# Antibody Fv mutations against a Microcystis transposase helix-turn-helix protein

The target was the transposase putative helix-turn-helix domain-containing protein from Microcystis.

Target sequence: MEKAYSFRFYPTPEQESLLRRTLGCVRLVYNKALHLRTQAWYERQERVGYAQTSSMLTEWKKQEELNFLNEVSCVPLQQGLRHLQTAFTNFFAGRK

Starting Fv, numbered sequentially along each chain: VH: EVQLVQSGAEVKKPGSSVKVSCKASGGNFRRFLISWVRQAPGQGLEWMGGIFVFFDYTNYAQKFQGRVTITADESTSTAYMELSSLRSEDTAVYYCARQEAGPKNPEISWGQGTLVTVSS VL: NFMLTQPHSVSESPGKTVTISCTRSSGSIGDSAVYWYQQRPGSAPTTVIYRNDKRASGVPDRFSGSIDSSSNSASLTISGLKTEDEADYYCQSIDNIRESEVFGGGTKLTVL

A model of the two together, with the target as the first chain:
């Protein structure tokens, strides 16, 4: 699920590079959190929520393998987690 | 109560593709995790990939990355697995299996299997 | 992915108890739930145990699952063994890092 590709403007090379890195980071964070939340639910019937994934994002940023997440704004990363929360709310509610 | 009915056996030539269907009845298809597992003659079970239907989120075994595509069609409650660039080693029975998220249907149900034979 | 190692075959007499092991090669067995499947010749697998130790519907109480952290393994135990229990048994778990399912190699149970 991708959220930022609806922008239309003519960025400089530097702006384009930052946008690509940001979109990549948002996708990574979203997918890691999606995996965590689905795994918890399907395997253990545990509901991991936005607050927990937001806390996990803070811990991921401290890991050497993932500290590149600090190179982009946290706002779009957190917004990704909020969109995932909405998806899970719909999932649990049985909405199409 | 959930039944998974798979498409019929297929005979394929090397280099072609096969697309196996898995139609679900009962349960809430959007809540399914559909897994695809194959079994070569005389061999064990081998996971190929799966899809969380609601999220349209697929995962593939590294061995099949680039050759397998898993999709789901909610309107027909049918999942599909397509395997390309077939080789004789791909001769196997292909199973779909589903797990539904929720306390009422936590068990895993299996389809009847689809024999795919790849012969030169 | 980590591997799940099962014995290739086990055998035991009717009425006795058999235990089939499923040992995880790296990471902890407790990191993900373990599932057990039974497969009779020519048939699709059926679920026996889900989430480590819970019996699927219709599975007799003589089937049980367990986890042993010290040996990094899961076990399927069948007591009061019957000839109808003769089948292949597979364990399965999840590799959360690689987001993949992992099956054990399978165990052929023979009831003498």
């Amino acid at each position: 699920m991708e959220k930022a590709y609806s922008f239309r403007f003519y960025p400089t090379p530097e702006q384009e590079s930052l946008l690509r890195r940001t979109l990549g980071c948002v996708r990574l964070v979203y997918n890691k959190a999606l995996h965590l939340r689905t795994q918890a639910w399907y395997e253990r019937q545990e509901r991991v929520g936005y607050a927990q994934t937001s806390s996990m994002l803070t811990e991921w940023k401290k890991q050497e393998e993932l500290n590149f997440l600090n190179e982009v704004s946290c706002v779009p990363l957190q917004q990704g987690l909020r969109h995932l929360q909405t998806a899970f709310t719909n999932f649990f509610a049985g909405r199409k | 109560e959930v039944q998974l009915v798979q498409s019929g056996a297929e005979v394929k030539k090397p280099g072609s593709s096969v697309k196996v269907s898995c139609k679900a009845s009962g349960g809430n298809f959007r809540r399914f995790l559909i897994s695809w597992v194959r079994q070569a003659p005389g061999q064990g079970l081998e996971w190929m990939g799966g899809i969380f239907v609601f999220f349209d989120y697929t995962n593939y075994a590294q061995k099949f990355q680039g050759r397998v595509t898993i999709t789901a069609d909610e309107s027909t409650s049918t999942a599909y697995m397509e395997l390309s660039s077939l080789r004789s080693e791909d001769t196997a029975v292909y199973y779909c299996a589903r797990q539904e998220a929720g306390p009422k249907n936590p068990e895993i149900s299996w389809g009847q299997g689809t024999l795919v034979t790849v012969s030169s | 992915n980590f591997m799940l190692t099962q014995p290739h075959s086990v055998s035991e007499s009717p009425g006795k108890t058999v235990t089939i092991s499923c040992t995880r090669s790296s990471g902890s067995i407790g990191d993900s739930a373990v599932y057990w499947y039974q497969q009779r010749p020519g048939s699709a697998p059926t679920t026996v145990i889900y989430r480590n130790d819970k019996r699927a519907s219709g599975v007799p109480d003589r089937f049980s699952g367990s986890i042993d952290s010290s040996s990094n393994s899961a076990s399927l135990t069948i007591s009061g063994l019957k000839t109808e229990d003769e089948a292949d048994y597979y364990c399965q778990s999840i590799d959360n890092i690689r987001e993949s399912e992992v099956f054990g190699g399978g165990t052929k149970l023979t009831v003498l």

All structures were computer models, and the effects on binding were predicted from them rather than measured.

## Light-chain S32D

The first candidate, light-chain S32D, was predicted to bind worse than the starting design, which remained the reference. The serine had only grazed target E43, and with aspartate the complex could not be modelled reliably. Repulsion between neighbouring carboxylates was a plausible cause, though there was no dependable structure to confirm it.

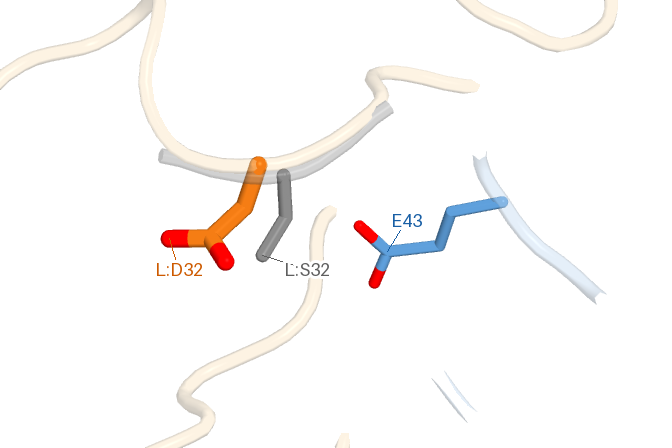
Light-chain S32D is shown near target E43, with the old side chain in gray, the new one in orange and the target in blue. The close-ups each come from a single predicted structure, whose polar contacts are dashed; the discussion ignores those that don't recur across predictions.

## Light-chain A33P and E101R

Light-chain A33P and E101R together gave a candidate predicted to bind more tightly, and it became the reference. Light-chain E101 had made no lasting contact with the target, whereas the arginine formed a salt bridge to target E43. Proline, which has no backbone NH, still lay against E43 but lost the alanine's backbone hydrogen bond to it. Elsewhere, light-chain Y35 gained a hydrogen bond to E43, and light-chain R51 lost its packing against target Q45.

Pairing opposite charges was the likeliest source of the gain, but neither mutation was tried alone.

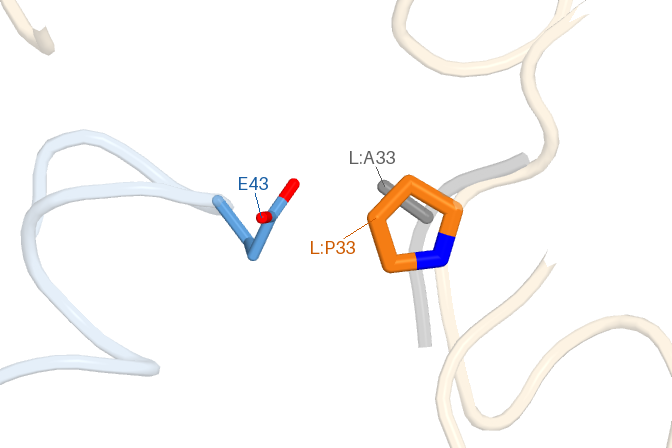
Light-chain A33P is shown beside target E43.

## Light-chain R51D

With light-chain R51D, the Fv was predicted to bind more weakly, so the mutation was dropped. The CDR-L2 arginine had donated a hydrogen bond to the backbone of target Y42. The shorter aspartate lost that bond and made only faint contact with target E43, where another negative charge was probably unfavorable.

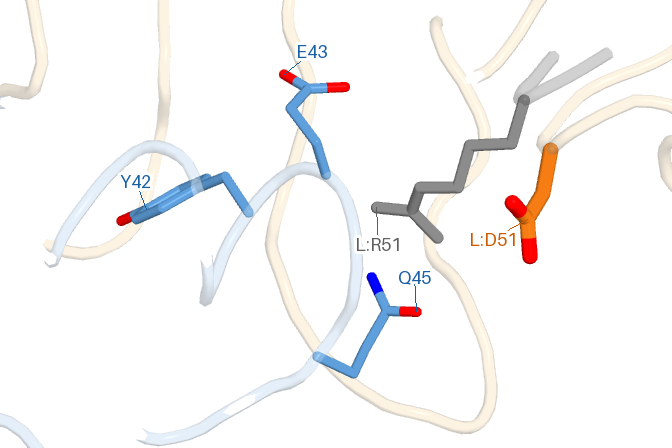
Light-chain R51D is shown with target Y42, E43 and Q45.

## Light-chain R51I

Light-chain R51I was also predicted to bind worse than the reference and was not kept. Isoleucine gave up the hydrogen bond to the target Y42 backbone and merely brushed target E43 and Q45. Heavy-chain R30 also lost its contact with target K96. A branched hydrocarbon may have been a poor match for these polar surroundings.

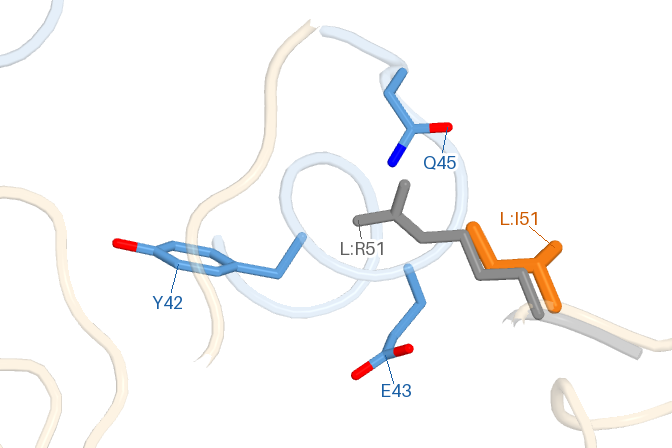
Light-chain R51I appears alongside target Y42, E43 and Q45.

## Heavy-chain F54A

The heavy-chain F54A candidate was predicted to bind more weakly, leaving the reference unchanged. This CDR-H2 phenylalanine had rested against N90 and F91 on a target helix, while alanine reached only F91. Trimming the ring to a methyl group probably buried less of the helix surface.

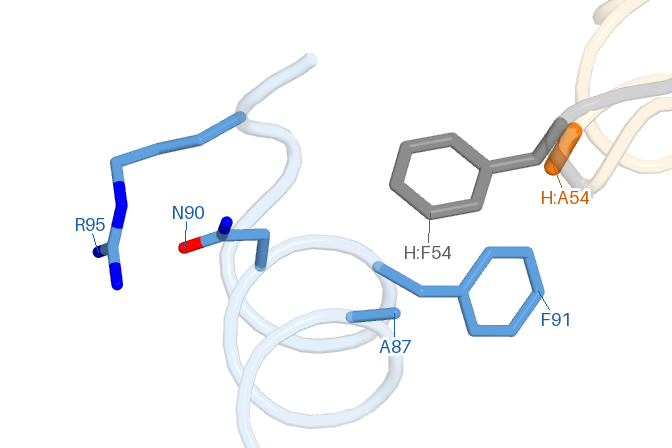
Heavy-chain F54A is shown with target A87, N90, F91 and R95.

## Heavy-chain R31F and F54I

Carrying both heavy-chain R31F and F54I, the next candidate was predicted to bind far worse and was discarded. In the reference, heavy-chain R31 in CDR-H1 had hydrogen-bonded through its backbone to target Y42. It had also lain against target F91 and bonded to that residue's backbone, while heavy-chain F54 covered target N90 and F91.

The double mutant gave no trustworthy binding geometry. Phenylalanine lacks arginine's side-chain hydrogen-bond donors, and isoleucine lacks a flat aromatic face, so either mutation or both could have been responsible.

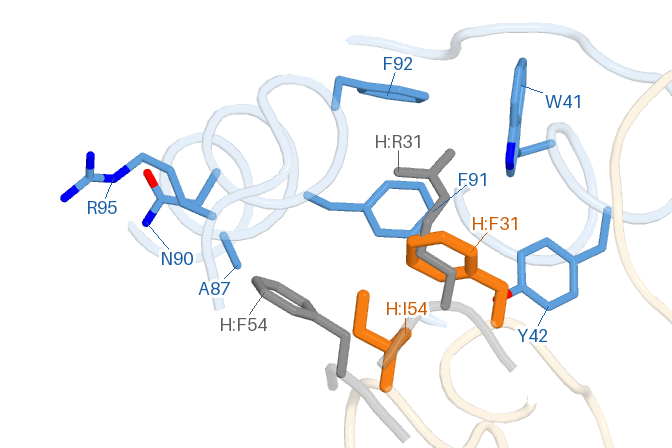
Heavy-chain R31F and F54I are shown among target W41, Y42, N90, F91 and F92.

## Heavy-chain Y57R and light-chain R101M

The combination of heavy-chain Y57R and light-chain R101M was predicted to bind much more weakly, and neither was retained. The CDR-H2 tyrosine had lain along target N31, L34 and H35, and the CDR-L3 arginine had formed the salt bridge with target E43. The mutant could not be placed on the target with confidence. It had lost both an aromatic ring and the charge needed for that bridge, and the two effects could not be separated.

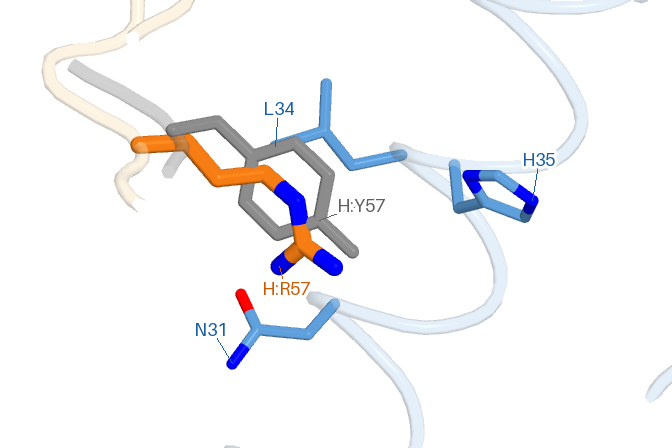
Heavy-chain Y57R is shown next to target N31, L34 and H35.

## Heavy-chain F54W

Heavy-chain F54W was predicted to bind about as well as the reference, which kept its phenylalanine. Tryptophan preserved the contact with target F91, left N90 and reached the target's loop residues G94, R95 and K96. Light-chain R51 also gained a salt bridge to target E43. The position evidently had room for a larger aromatic group, but the new contacts brought no net benefit.

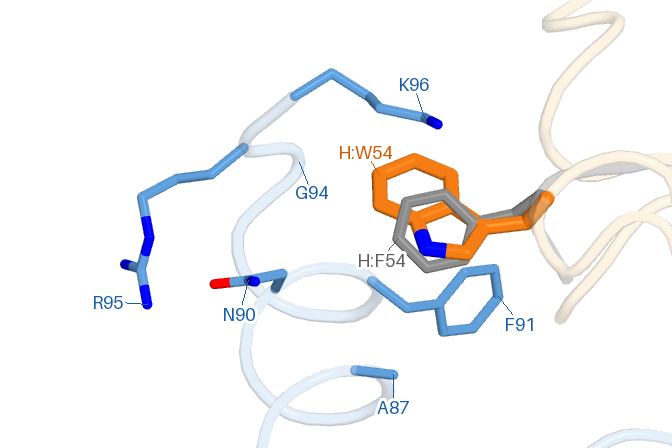
Heavy-chain F54W is shown with target A87, N90, F91, G94, R95 and K96.

## Light-chain R51N

Predicted binding was essentially unchanged by light-chain R51N, and arginine stayed in the reference. Asparagine lost the hydrogen bond to the target Y42 backbone and only skimmed target E43 and R44. Losing that bond therefore could not by itself explain the aspartate and isoleucine results. Taken together, the variants suggested a preference for a polar side chain without negative charge.

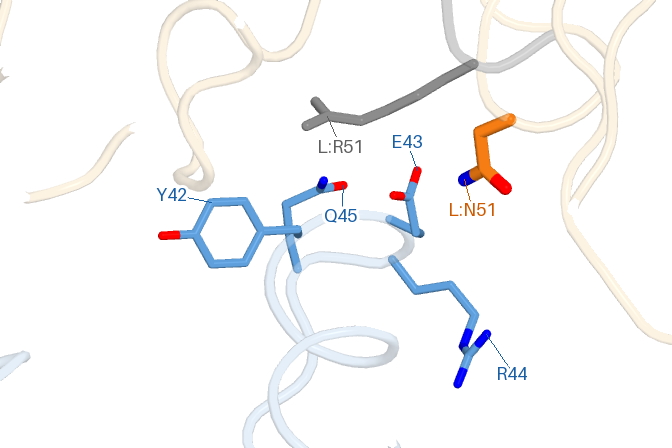
Light-chain R51N appears with target Y42, E43, R44 and Q45.

## Heavy-chain Q99E

The candidate with heavy-chain Q99E was predicted to bind far more weakly and was set aside. The CDR-H3 glutamine had made only marginal contact with target Y42 and E43, yet glutamate left no reliably modelled complex. Since the two side chains are almost the same shape, the likely causes were a negative charge near E43 and the loss of the amide's hydrogen-bond donor.

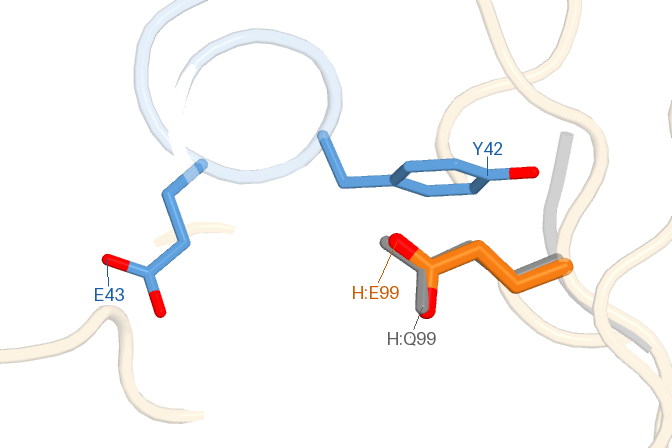
Heavy-chain Q99E is shown near target Y42 and E43.

## Heavy-chain F32V and G102H

With heavy-chain F32V and G102H, the Fv was predicted to bind about as tightly as before, and the pair was not carried forward. Valine in CDR-H1 grazed target Y42, as the phenylalanine had. The CDR-H3 glycine had lightly touched target W41 and Q45, whereas histidine found no consistent partner. Both positions seemed peripheral, although opposing effects could have cancelled.

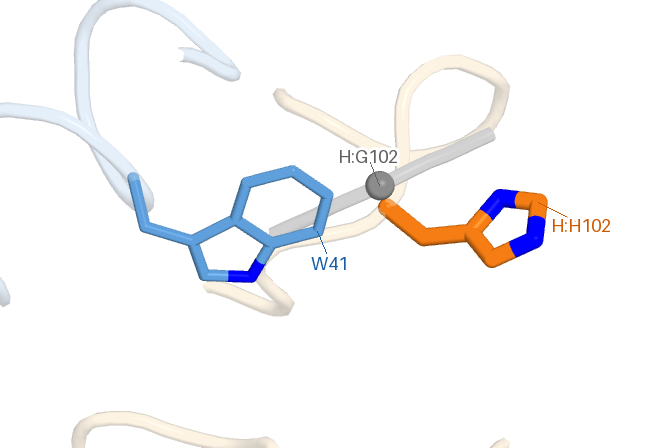
Heavy-chain G102H is shown with target W41.

## Light-chain P33E

Light-chain P33E was predicted to bind worse, so proline stayed in CDR-L1. Both residues sat against target E43, and the contacts alone did not explain the difference. Glutamate may have been repelled by E43, or the loop may have lost useful rigidity.

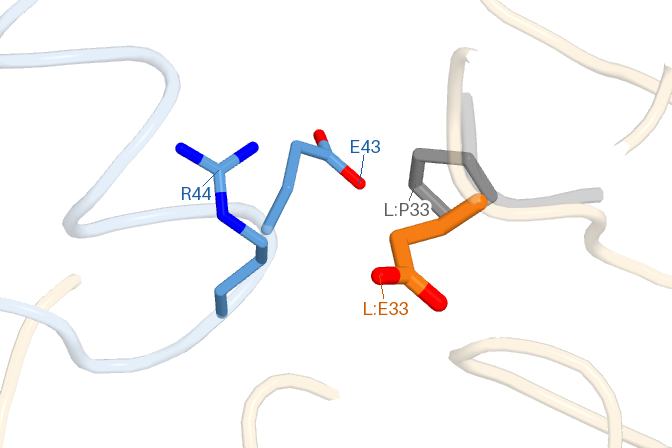
Light-chain P33E is shown beside target E43 and R44.

## Heavy-chain F55N

Heavy-chain F55N produced a candidate predicted to bind much worse, and the reference stood. The CDR-H2 phenylalanine had nestled among target L34, T38, A87, F88 and F91, a largely hydrophobic patch formed by two helical segments. No convincing bound arrangement emerged with asparagine, which was presumably too small and polar to fill that space.

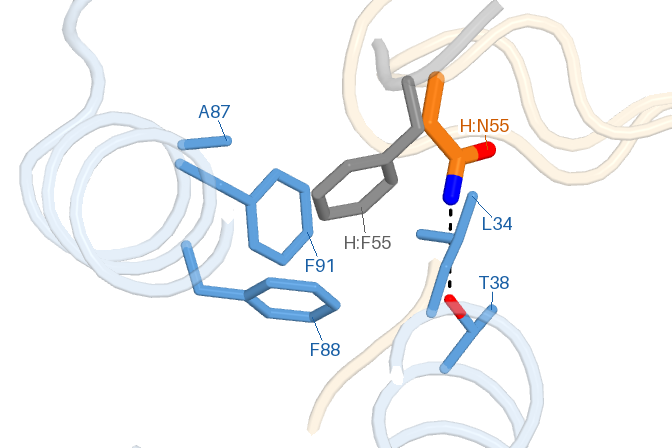
Heavy-chain F55N is shown among target L34, T38, A87, F88 and F91.

## Heavy-chain F52Y

Heavy-chain F52Y was predicted to bind far more tightly and became the new reference. The CDR-H2 ring kept its contacts with target T38 and Y42, and the tyrosine added a hydrogen bond to target Q39. The gain plausibly came from a hydroxyl reaching a polar partner at no cost to the existing packing.

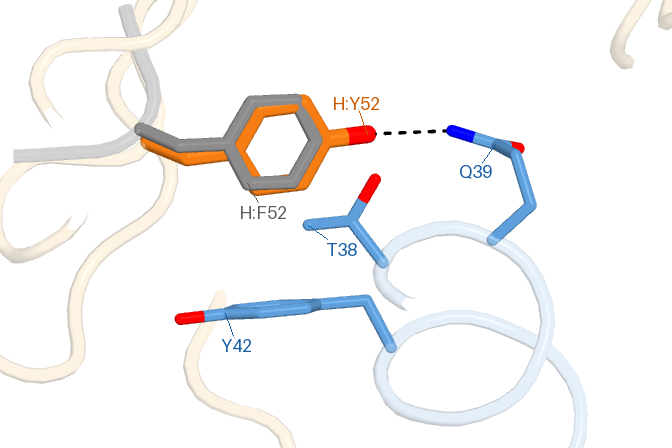
Heavy-chain F52Y is shown with target T38, Q39 and Y42.

## Light-chain I94P

With light-chain I94P added, the Fv was predicted to bind better still, and this candidate took over as the reference. Isoleucine and proline both lay against target E43, so the contacts offered no explanation. Proline may have helped hold CDR-L3 in a shape suited to binding.

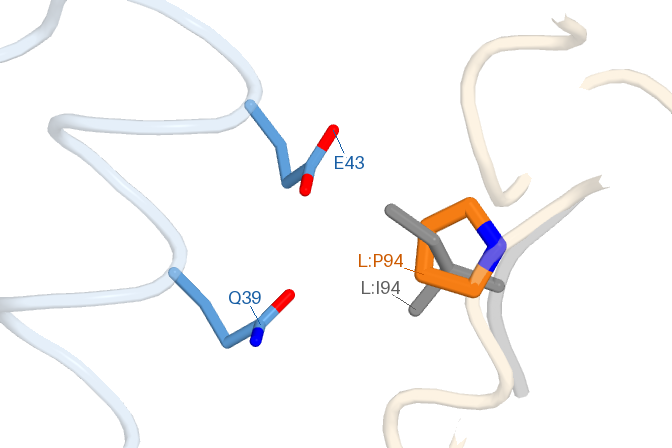
Light-chain I94P appears beside target Q39 and E43.

## Heavy-chain Y57D and light-chain R101Q

The candidate pairing heavy-chain Y57D with light-chain R101Q was predicted to bind far worse and was rejected. Aspartate kept the tyrosine's contact with target L34 but lost target H35, and glutamine replaced the salt bridge to target E43 with a glancing contact. The hydrogen bonds from light-chain Y35 to E43 and from the light-chain N96 backbone to H35 also disappeared, as did the contact between heavy-chain R30 and target G94. As with the earlier pair at these positions, the loss could not be assigned to either mutation.

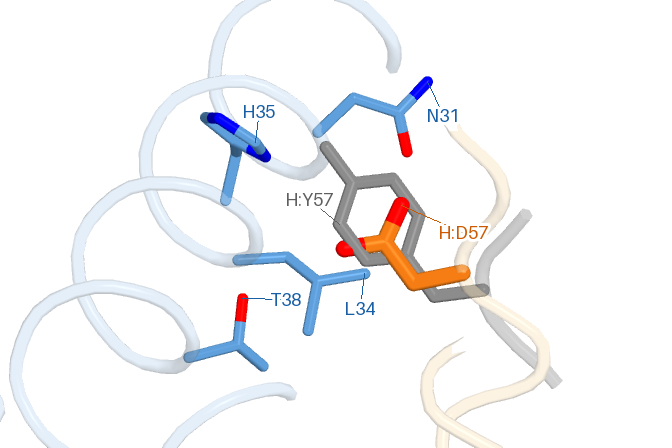
Heavy-chain Y57D is shown with target N31, L34, H35 and T38.

## Heavy-chain F52Y with light-chain A33P, I94P and E101R

The best design carried these four mutations. It was predicted to bind far more tightly than the starting Fv, and its interface was modelled with confidence.

Final sequences: VH: EVQLVQSGAEVKKPGSSVKVSCKASGGNFRRFLISWVRQAPGQGLEWMGGIYVFFDYTNYAQKFQGRVTITADESTSTAYMELSSLRSEDTAVYYCARQEAGPKNPEISWGQGTLVTVSS VL: NFMLTQPHSVSESPGKTVTISCTRSSGSIGDSPVYWYQQRPGSAPTTVIYRNDKRASGVPDRFSGSIDSSSNSASLTISGLKTEDEADYYCQSPDNIRESRVFGGGTKLTVL

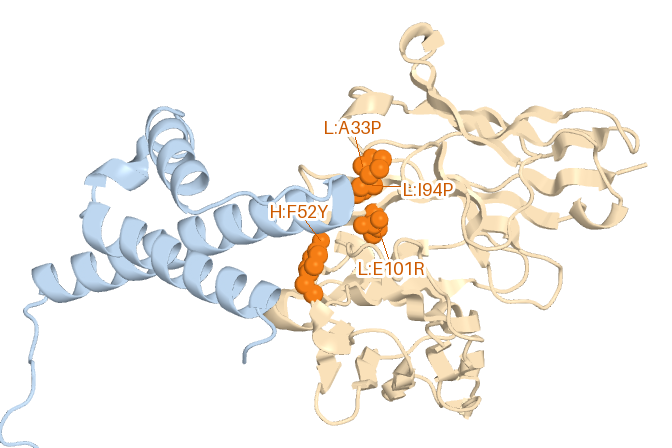
The whole final complex is shown with the target in pale blue, the Fv in pale orange and the side chains that differ from the start as orange spheres.

Against the target's helices, the predictions favored an aromatic CDR-H2. That meant heavy-chain F55 in the hydrophobic patch around target L34, F88 and F91, and phenylalanine or tryptophan at heavy-chain 54 against F91. Tyrosine was preferred at heavy-chain 52, over target T38 and Y42, although its hydrogen bond to target Q39 was absent from the final model, leaving the reason uncertain. Keeping heavy-chain R31 and Y57 also looked favorable, on the evidence of double mutants only.

Around target E43, the predictions favored positive charge and hydrogen-bond donors, supplied in the final model by light-chain R101, light-chain Y35 and heavy-chain Q99. Proline suited light-chain 94 and, alongside R101, light-chain 33, while light-chain 51 accepted arginine or asparagine better than isoleucine.

The changes to avoid were replacing the CDR-H2 rings with small side chains and placing acidic residues near target E43. An acid at light-chain 32, 33 or 51, or at heavy-chain 99, was predicted to weaken binding every time, even where the original residue had made little contact.